We started with a nanobody modelled against a DUF721 domain-containing protein from the FCB group of bacteria.

Target: MTEDPNVTRLKKSTTLGDALRELVRNLGMEGKLEEQQAVERWPRVVGERVAAHARAVFFDGGKLFVECDSATWSQELHYMKPDILNRLDRSFGRPLVRDIIFTNTRR

Starting design: QLQLVESGGGLVQAGGSMRLSCAASRNSFFFYMGWHRQAPGKQRELVAKILGSKIDYADSVKGRFTISRDNTKNTVYLQMNSLKVEDTAVYYCAARELGEDDLYWGQGTQVTVSS

Computed backbone of the complex, before any changes:
Amino acid sequence: MTEDPNVTRLKKSTTLGDALRELVRNLGMEGKLEEQQAVERWPRVVGERVAAHARAVFFDGGKLFVECDSATWSQELHYMKPDILNRLDRSFGRPLVRDIIFTNTRR
Amino acid sequence: QLQLVESGGGLVQAGGSMRLSCAASRNSFFFYMGWHRQAPGKQRELVAKILGSKIDYADSVKGRFTISRDNTKNTVYLQMNSLKVEDTAVYYCAARELGEDDLYWGQGTQVTVSS
């Protein structure tokens, strides 16, 4: 059982969680779990207001892909990228997300 | 309503140091956080700012002042070293939230540098 309510279902700080993570690593599934962790953590790091305008959709190769409602949102978030990356590093306890790619969706 | 509250001002001798703090009334992502100052009879001027993640300083304070922020407390700081009498002013905090247009100002804190 995890004592940390902020940990997602994939990052629980438990003996069972640790054993499952090791098993996934041994089976070559670690990348899929990392994708789930990165995408799910985004709203917690940037807050609900920002997440409503910029959604994390995909993580691969150390890059988190975020779709934004408008060019204004993507531009301002781009300037905030170093701060956001630092927050993500603190949330994961390691530098899982190395870069964030902001793109625009139609709306 | 977003409110900004400055603290840390007061009287200090020239050559001394002082740290100003500005606390926001709610936790948010701020695209702009900065310090401005206004001396008697003068226009308010930029001292230091964080715009996005870029930090800039007025030429008159470069090397002496350092702006920083602590996002966990939603607080921005201004460390002022090697203070001069011409640094005497009311110092104001200003901030704008990410994705918003409104710029908010604090009430100001007096900094007086005596020779």
């Amino acid at each position: 059982m995890t004592e940390d309510p902020n940990v997602t279902r994939l990052k629980k700080s438990t003996t069972l969680g640790d054993a499952l993570r090791e098993l996934v690593r041994n089976l070559g599934m670690e990348g899929k779990l990392e994708e789930q962790q990165a995408v799910e953590r985004w709203p917690r790091v940037v807050g609900e207001r920002v997440a409503a305008h910029a959604r994390a959709v995909f993580f691969d190769g150390g890059k988190l892909f975020v779709e934004c409602d408008s060019a204004t949102w993507s531009q301002e978030l781009h300037y905030m990228k170093p701060d956001i990356l630092n927050r993500l590093d603190r949330s994961f306890g390691r530098p899982l997300v190395r870069d964030i790619i902001f793109t625009n969706t139609r709306r | 309503q977003l409110q900004l509250v400055e603290s840390g001002g007061g009287l200090v001798q020239a050559g001394g140091s002082m740290r100003l703090s500005c606390a926001a009334s709610r936790n948010s992502f701020f695209f702009y956080m900065g310090w401005h100052r206004q001396a008697p009879g003068k226009q308010r001027e930029l001292v230091a700012k964080i715009l996005g993640s870029k930090i800039d300083y007025a030429d008159s304070v470069k090397g002496r002042f350092t702006i920083s922020r602590d996002n966990t407390k939603n607080t921005v700081y201004l460390q002022m070293n090697s203070l001069k009498v011409e640094d005497t002013a009311v110092y104001y905090c200003a901030a704008r939230e990410l994705g918003e247009d409104d710029l908010y100002w604090g009430q100001g804190t007096q900094v007086t540098v005596s020779s």

The nanobody sat across the target's helices. Its Phe29 and Phe31 in CDR1 and Leu98 in CDR3 covered a largely hydrophobic patch, while its Arg96 and Glu100 formed salt bridges with target Glu76 and Arg49.

All structures and binding effects here came from computation, not measurement. Numbering runs sequentially along each chain. Every swap was in the binder, and each variant was compared with the baseline, the best design up to that point.

## Variant 1: G52A

Gly52, in CDR2, grazed target Tyr79 and Met80. Carrying G52A, the modelled complex appeared more stable, and this became the baseline. Alanine kept those light contacts, while binder Ser53 lost a hydrogen bond to the Tyr79 backbone. The contacts did not explain the gain, though alanine may have stiffened the loop.

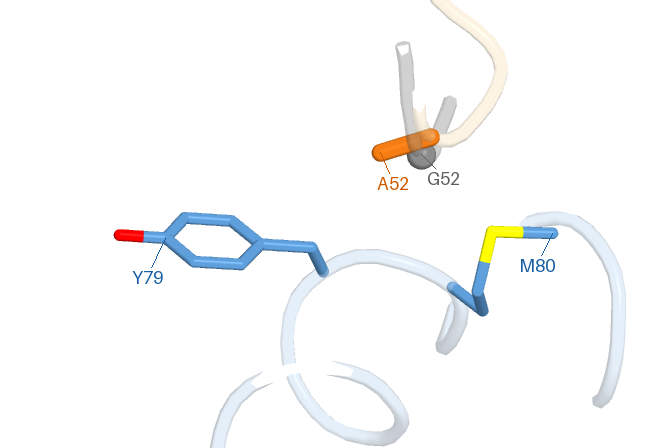
G52A, with the old residue gray, the new one orange, and target Tyr79 and Met80 blue. Each close-up shows one of several predicted models, with close polar atoms joined by dashes; the text counts only contacts that most of the models share.

## Variant 2: F31H

Phe31 rested against target Glu76, Tyr79 and Met80. The F31H variant was predicted to be a far weaker binder. It had no reliable placement, perhaps because a smaller, polar ring covered this patch poorly.

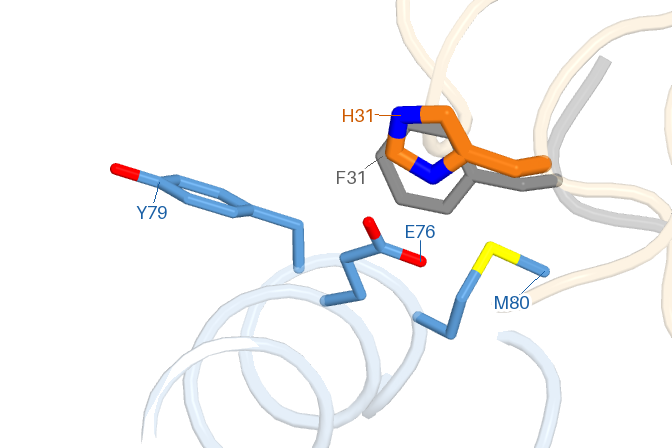
F31H beside target Glu76, Tyr79 and Met80.

## Variant 3: S53K

Ser53, in CDR2, now only brushed target Met80 and Asp83. S53K disfavored binding in the prediction. Lysine might have paired with Asp83, but the structure was too uncertain to show what it did.

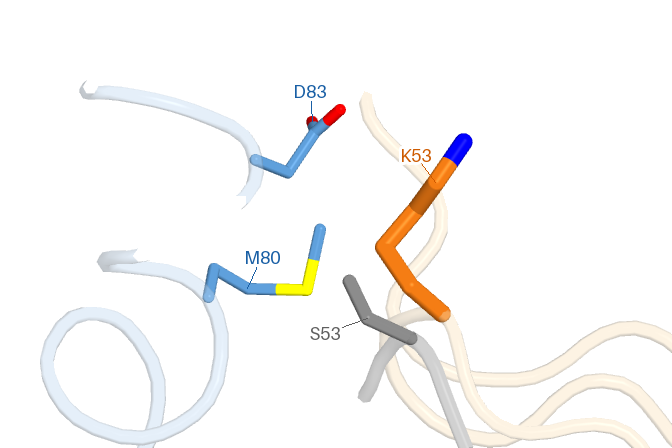
S53K near target Met80 and Asp83.

## Variant 4: F29L/S53D

Phe29 nestled among target Val46, Met80, Ile84 and Arg87, while Ser53 skimmed Met80 and Asp83. Together, the swaps were predicted to be roughly neutral, so the baseline stood. Leu29 kept all its partners except Met80, and Asp53 put a negative charge near Asp83. Either both swaps mattered little or their effects cancelled.

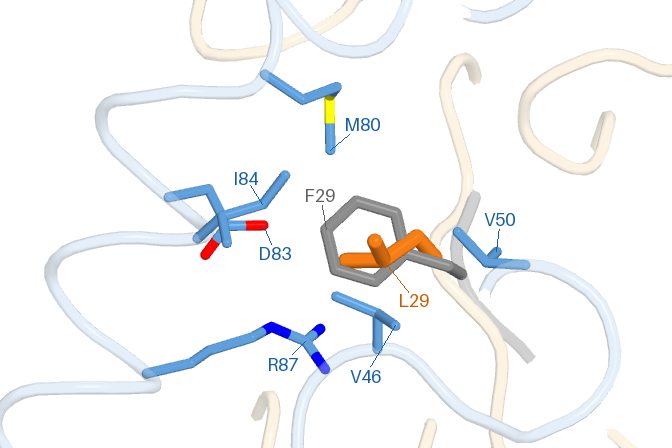
F29L among target Val46, Met80, Ile84 and Arg87.

## Variant 5: F30L/G99L

Phe30, in CDR1, lightly touched target Met80, and the backbone of Gly99, in CDR3, hydrogen-bonded to target Glu76. The expected effect was much weaker binding. No trustworthy arrangement emerged, and we could not blame either swap alone.

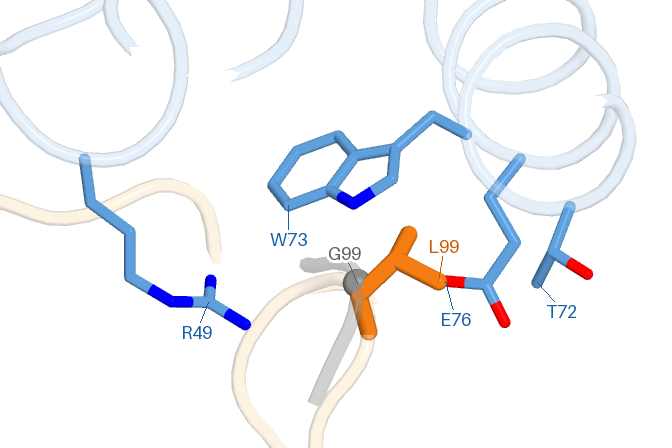
G99L near target Arg49, Thr72, Trp73 and Glu76.

## Variant 6: F31N/G99S

Phe31 and Gly99 shared target Glu76, with the ring also covering Tyr79 and Met80. With both swaps, the computed complex appeared far less stable, and its geometry was uncertain. Losing the ring, glycine's flexibility, or both could have been responsible.

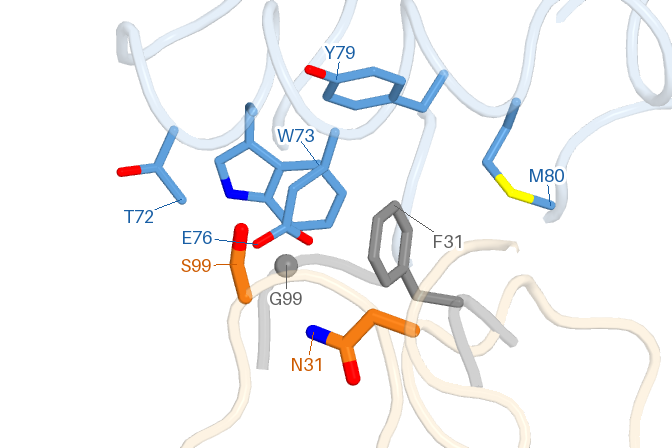
F31N/G99S beside target Trp73, Glu76, Tyr79 and Met80.

## Variant 7: F29L/S53T

We returned to Phe29, against target Val46, Met80, Ile84 and Arg87, and Ser53, near Met80 and Asp83. This variant was a stronger predicted binder, and both swaps joined the baseline.

Leu29 again let go of Met80, but Thr53 settled against target Pro82, and the binder's framework Thr72 reached target Arg90. Only position 53 differed from variant 4, so threonine served better than aspartate, probably by offering proline a methyl group and avoiding charge repulsion.

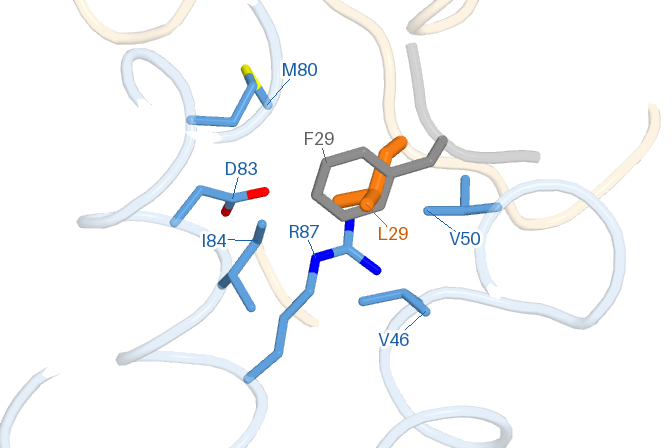
F29L with target Val46, Val50, Met80, Ile84 and Arg87.

## Variant 8: R96G/L98M

In CDR3, Arg96 paired with target Glu76. Leu98 lay against target Val50, Trp73, Glu76, Leu77 and Met80, its backbone hydrogen-bonded to Arg49. The swaps were predicted to be highly detrimental to binding. No dependable structure resulted; glycine could not have kept the salt bridge, but methionine may also have fitted badly.

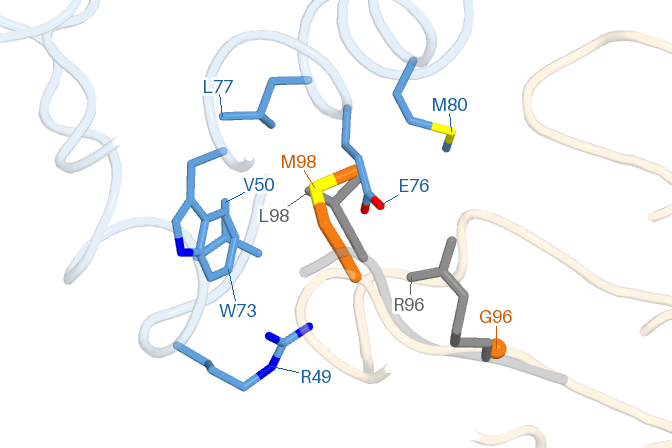
R96G/L98M laid onto the baseline's pose, near target Arg49, Trp73, Glu76 and Leu77.

## Variant 9: F31M

Methionine replaced the Phe31 ring facing target Glu76, Tyr79 and Met80. In the model, this strongly disfavored binding. The placement was unresolved, but the result suggested that hydrophobicity alone could not substitute for a flat ring.

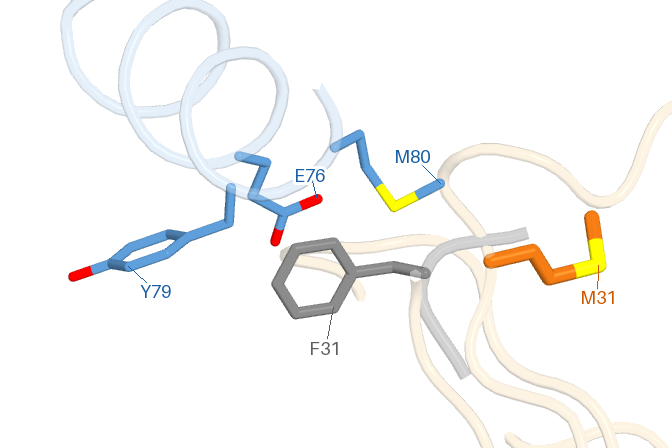
F31M laid onto the baseline's pose, beside target Glu76, Tyr79 and Met80.

## Variant 10: E97D

Glu97, in CDR3, made only glancing contact with target Arg49. Shortening it to aspartate was predicted to be very harmful to binding. Asp97 kept both the charge and that contact, so the interface offered no clear explanation.

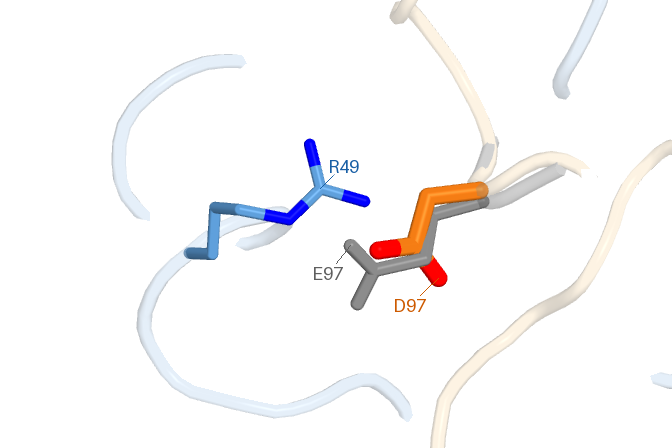
E97D beside target Arg49.

## Variant 11: T53R/G99K

Thr53 leaned on target Pro82, and Gly99 hydrogen-bonded to target Glu76. Binding was expected to become far weaker. The binder could not be placed reliably, and either long, positive side chain might have crowded the interface.

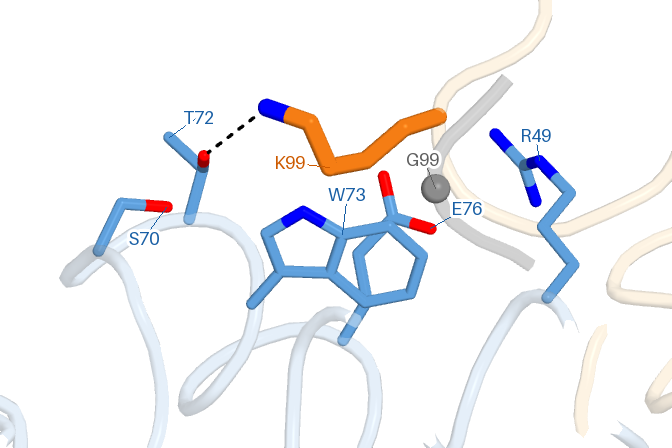
G99K near target Arg49, Thr72, Trp73 and Glu76.

## Variant 12: R96H/L98Q

Arg96 held target Glu76, while Leu98 occupied the patch around target Trp73 and Leu77. Carrying these swaps, the predicted complex appeared much less stable. Without a credible structure, we could only suspect histidine's shorter reach and weaker charge, glutamine's polarity, or both.

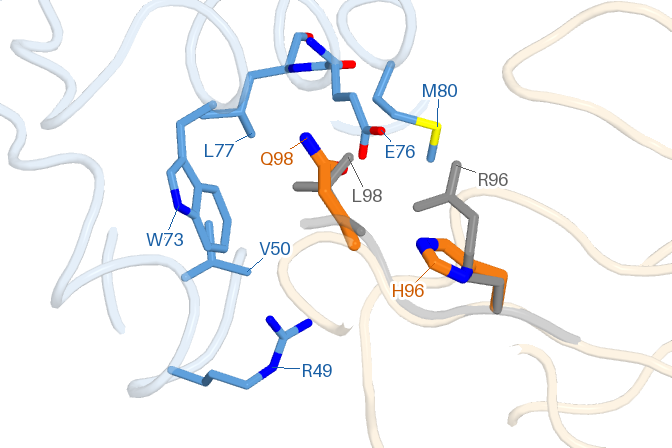
R96H/L98Q laid onto the baseline's pose, near target Trp73, Glu76, Leu77 and Met80.

## Variant 13: F31R/G99Y

Phe31 covered target Glu76, Tyr79 and Met80, and Gly99 bonded to that same glutamate. The variant was computed to be a weaker binder.

Arg31 kept Tyr79 and formed a salt bridge with Glu76, while Tyr99 met target Thr72 and Trp73. Despite further gains, including a salt bridge from binder Arg69 to target Asp83, Arg96 lost its own bridge, and packing at target Val50 and Arg90 was reduced. Arg31 may simply have displaced Arg96 from Glu76.

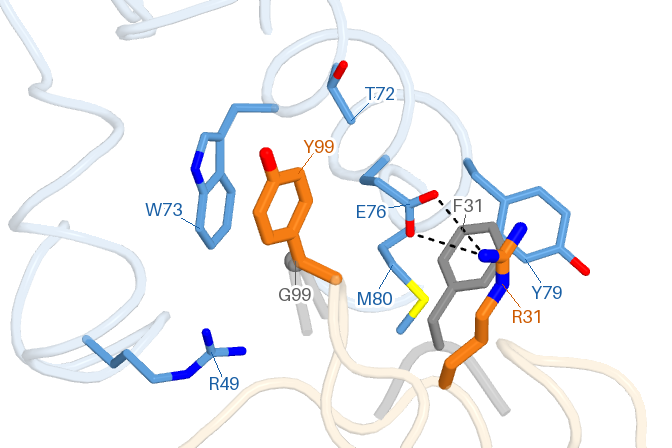
F31R/G99Y with target Thr72, Trp73, Glu76 and Tyr79.

## Variant 14: L98V/D101P

Leu98 contacted target Arg49, Val50, Trp73, Glu76, Leu77 and Met80, whereas Asp101, further along CDR3, had no lasting partner. The pair favored binding in the prediction and entered the baseline.

Val98 gave up Val50 and Glu76 but kept the rest, including the backbone hydrogen bond to Arg49. Pro101 made no steady contact. Proline may have preorganized the loop, or valine fitted more comfortably, but the contacts did not settle it.

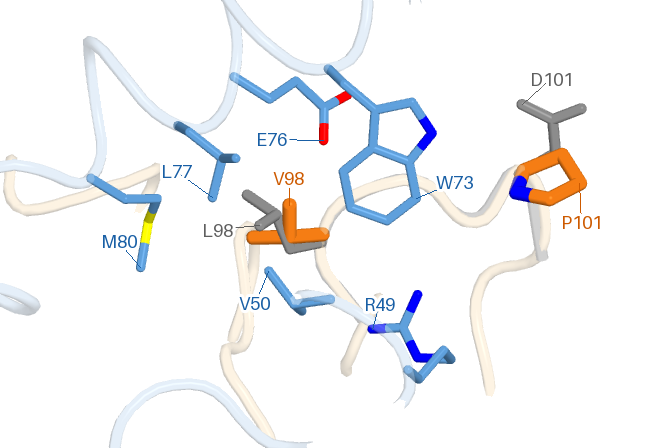
L98V/D101P with target Arg49, Trp73, Leu77 and Met80.

## Variant 15: F31V

Phe31 still spanned target Glu76, Tyr79 and Met80. F31V was predicted to be detrimental to binding. Valine retained only Met80, apparently too short to reach the others.

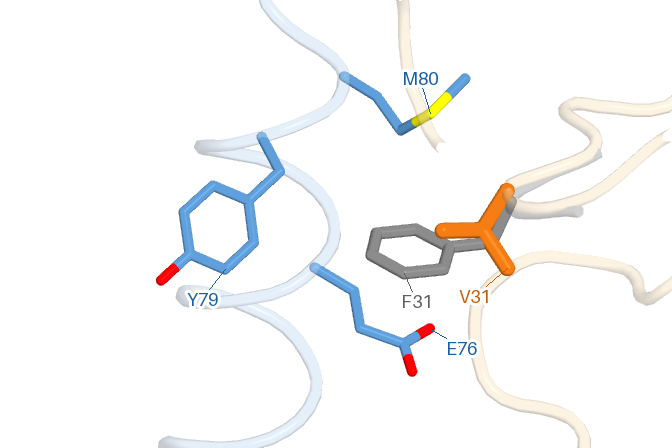
F31V beside target Glu76, Tyr79 and Met80.

## Variant 16: G99Y

Gly99 engaged target Glu76 through its backbone. The computed effect of G99Y was much weaker binding. Yet Tyr99 kept that bond and added target Thr72 and Trp73, while binder Arg69 paired with target Asp83. These contacts did not account for the loss; perhaps the loop needed glycine's backbone freedom.

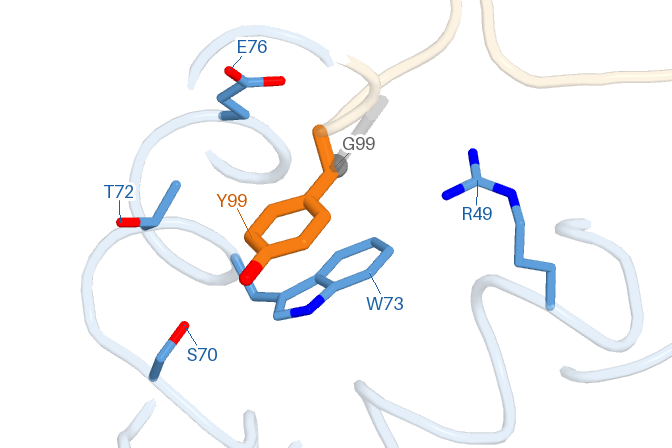
G99Y near target Thr72, Trp73 and Glu76.

## What the predictions favored

The best design carried F29L/G52A/S53T/L98V/D101P. It was predicted to bind far better than the starting design, with moderate confidence in its interface.

Final design: QLQLVESGGGLVQAGGSMRLSCAASRNSLFFYMGWHRQAPGKQRELVAKILATKIDYADSVKGRFTISRDNTKNTVYLQMNSLKVEDTAVYYCAAREVGEPDLYWGQGTQVTVSS

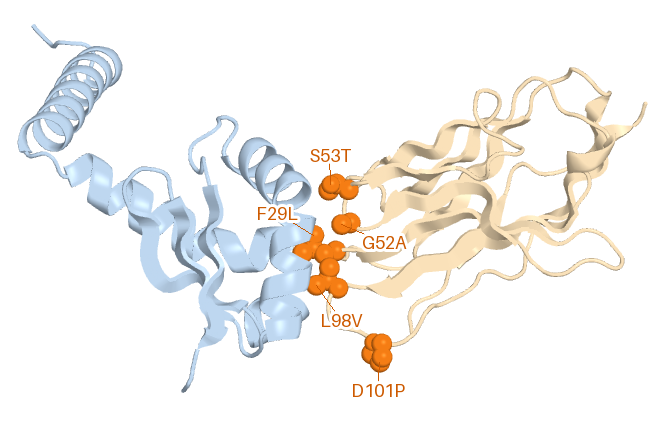
The final complex, with the target pale blue, the binder pale orange, and side chains that differ from the start as orange spheres.

The predictions favored a hydrophobic center. On the binder, that meant phenylalanine at 31 over target Tyr79 and Met80, leucine or phenylalanine at 29 against Val46 and Ile84, and a branched aliphatic residue at 98 against Trp73 and Leu77, best seen as valine alongside Pro101. In CDR2, they favored small, uncharged residues, with Ala52 by target Tyr79 and Thr53 on Pro82.

Around that center, they favored keeping binder Arg96 and Glu100 opposite target Glu76 and Arg49, along with Glu97 and Gly99. The swaps to avoid were those that replaced Phe31, put lysine at 53, shortened Glu97, changed Arg96 together with Leu98, or gave position 99 a side chain, even one that added contacts.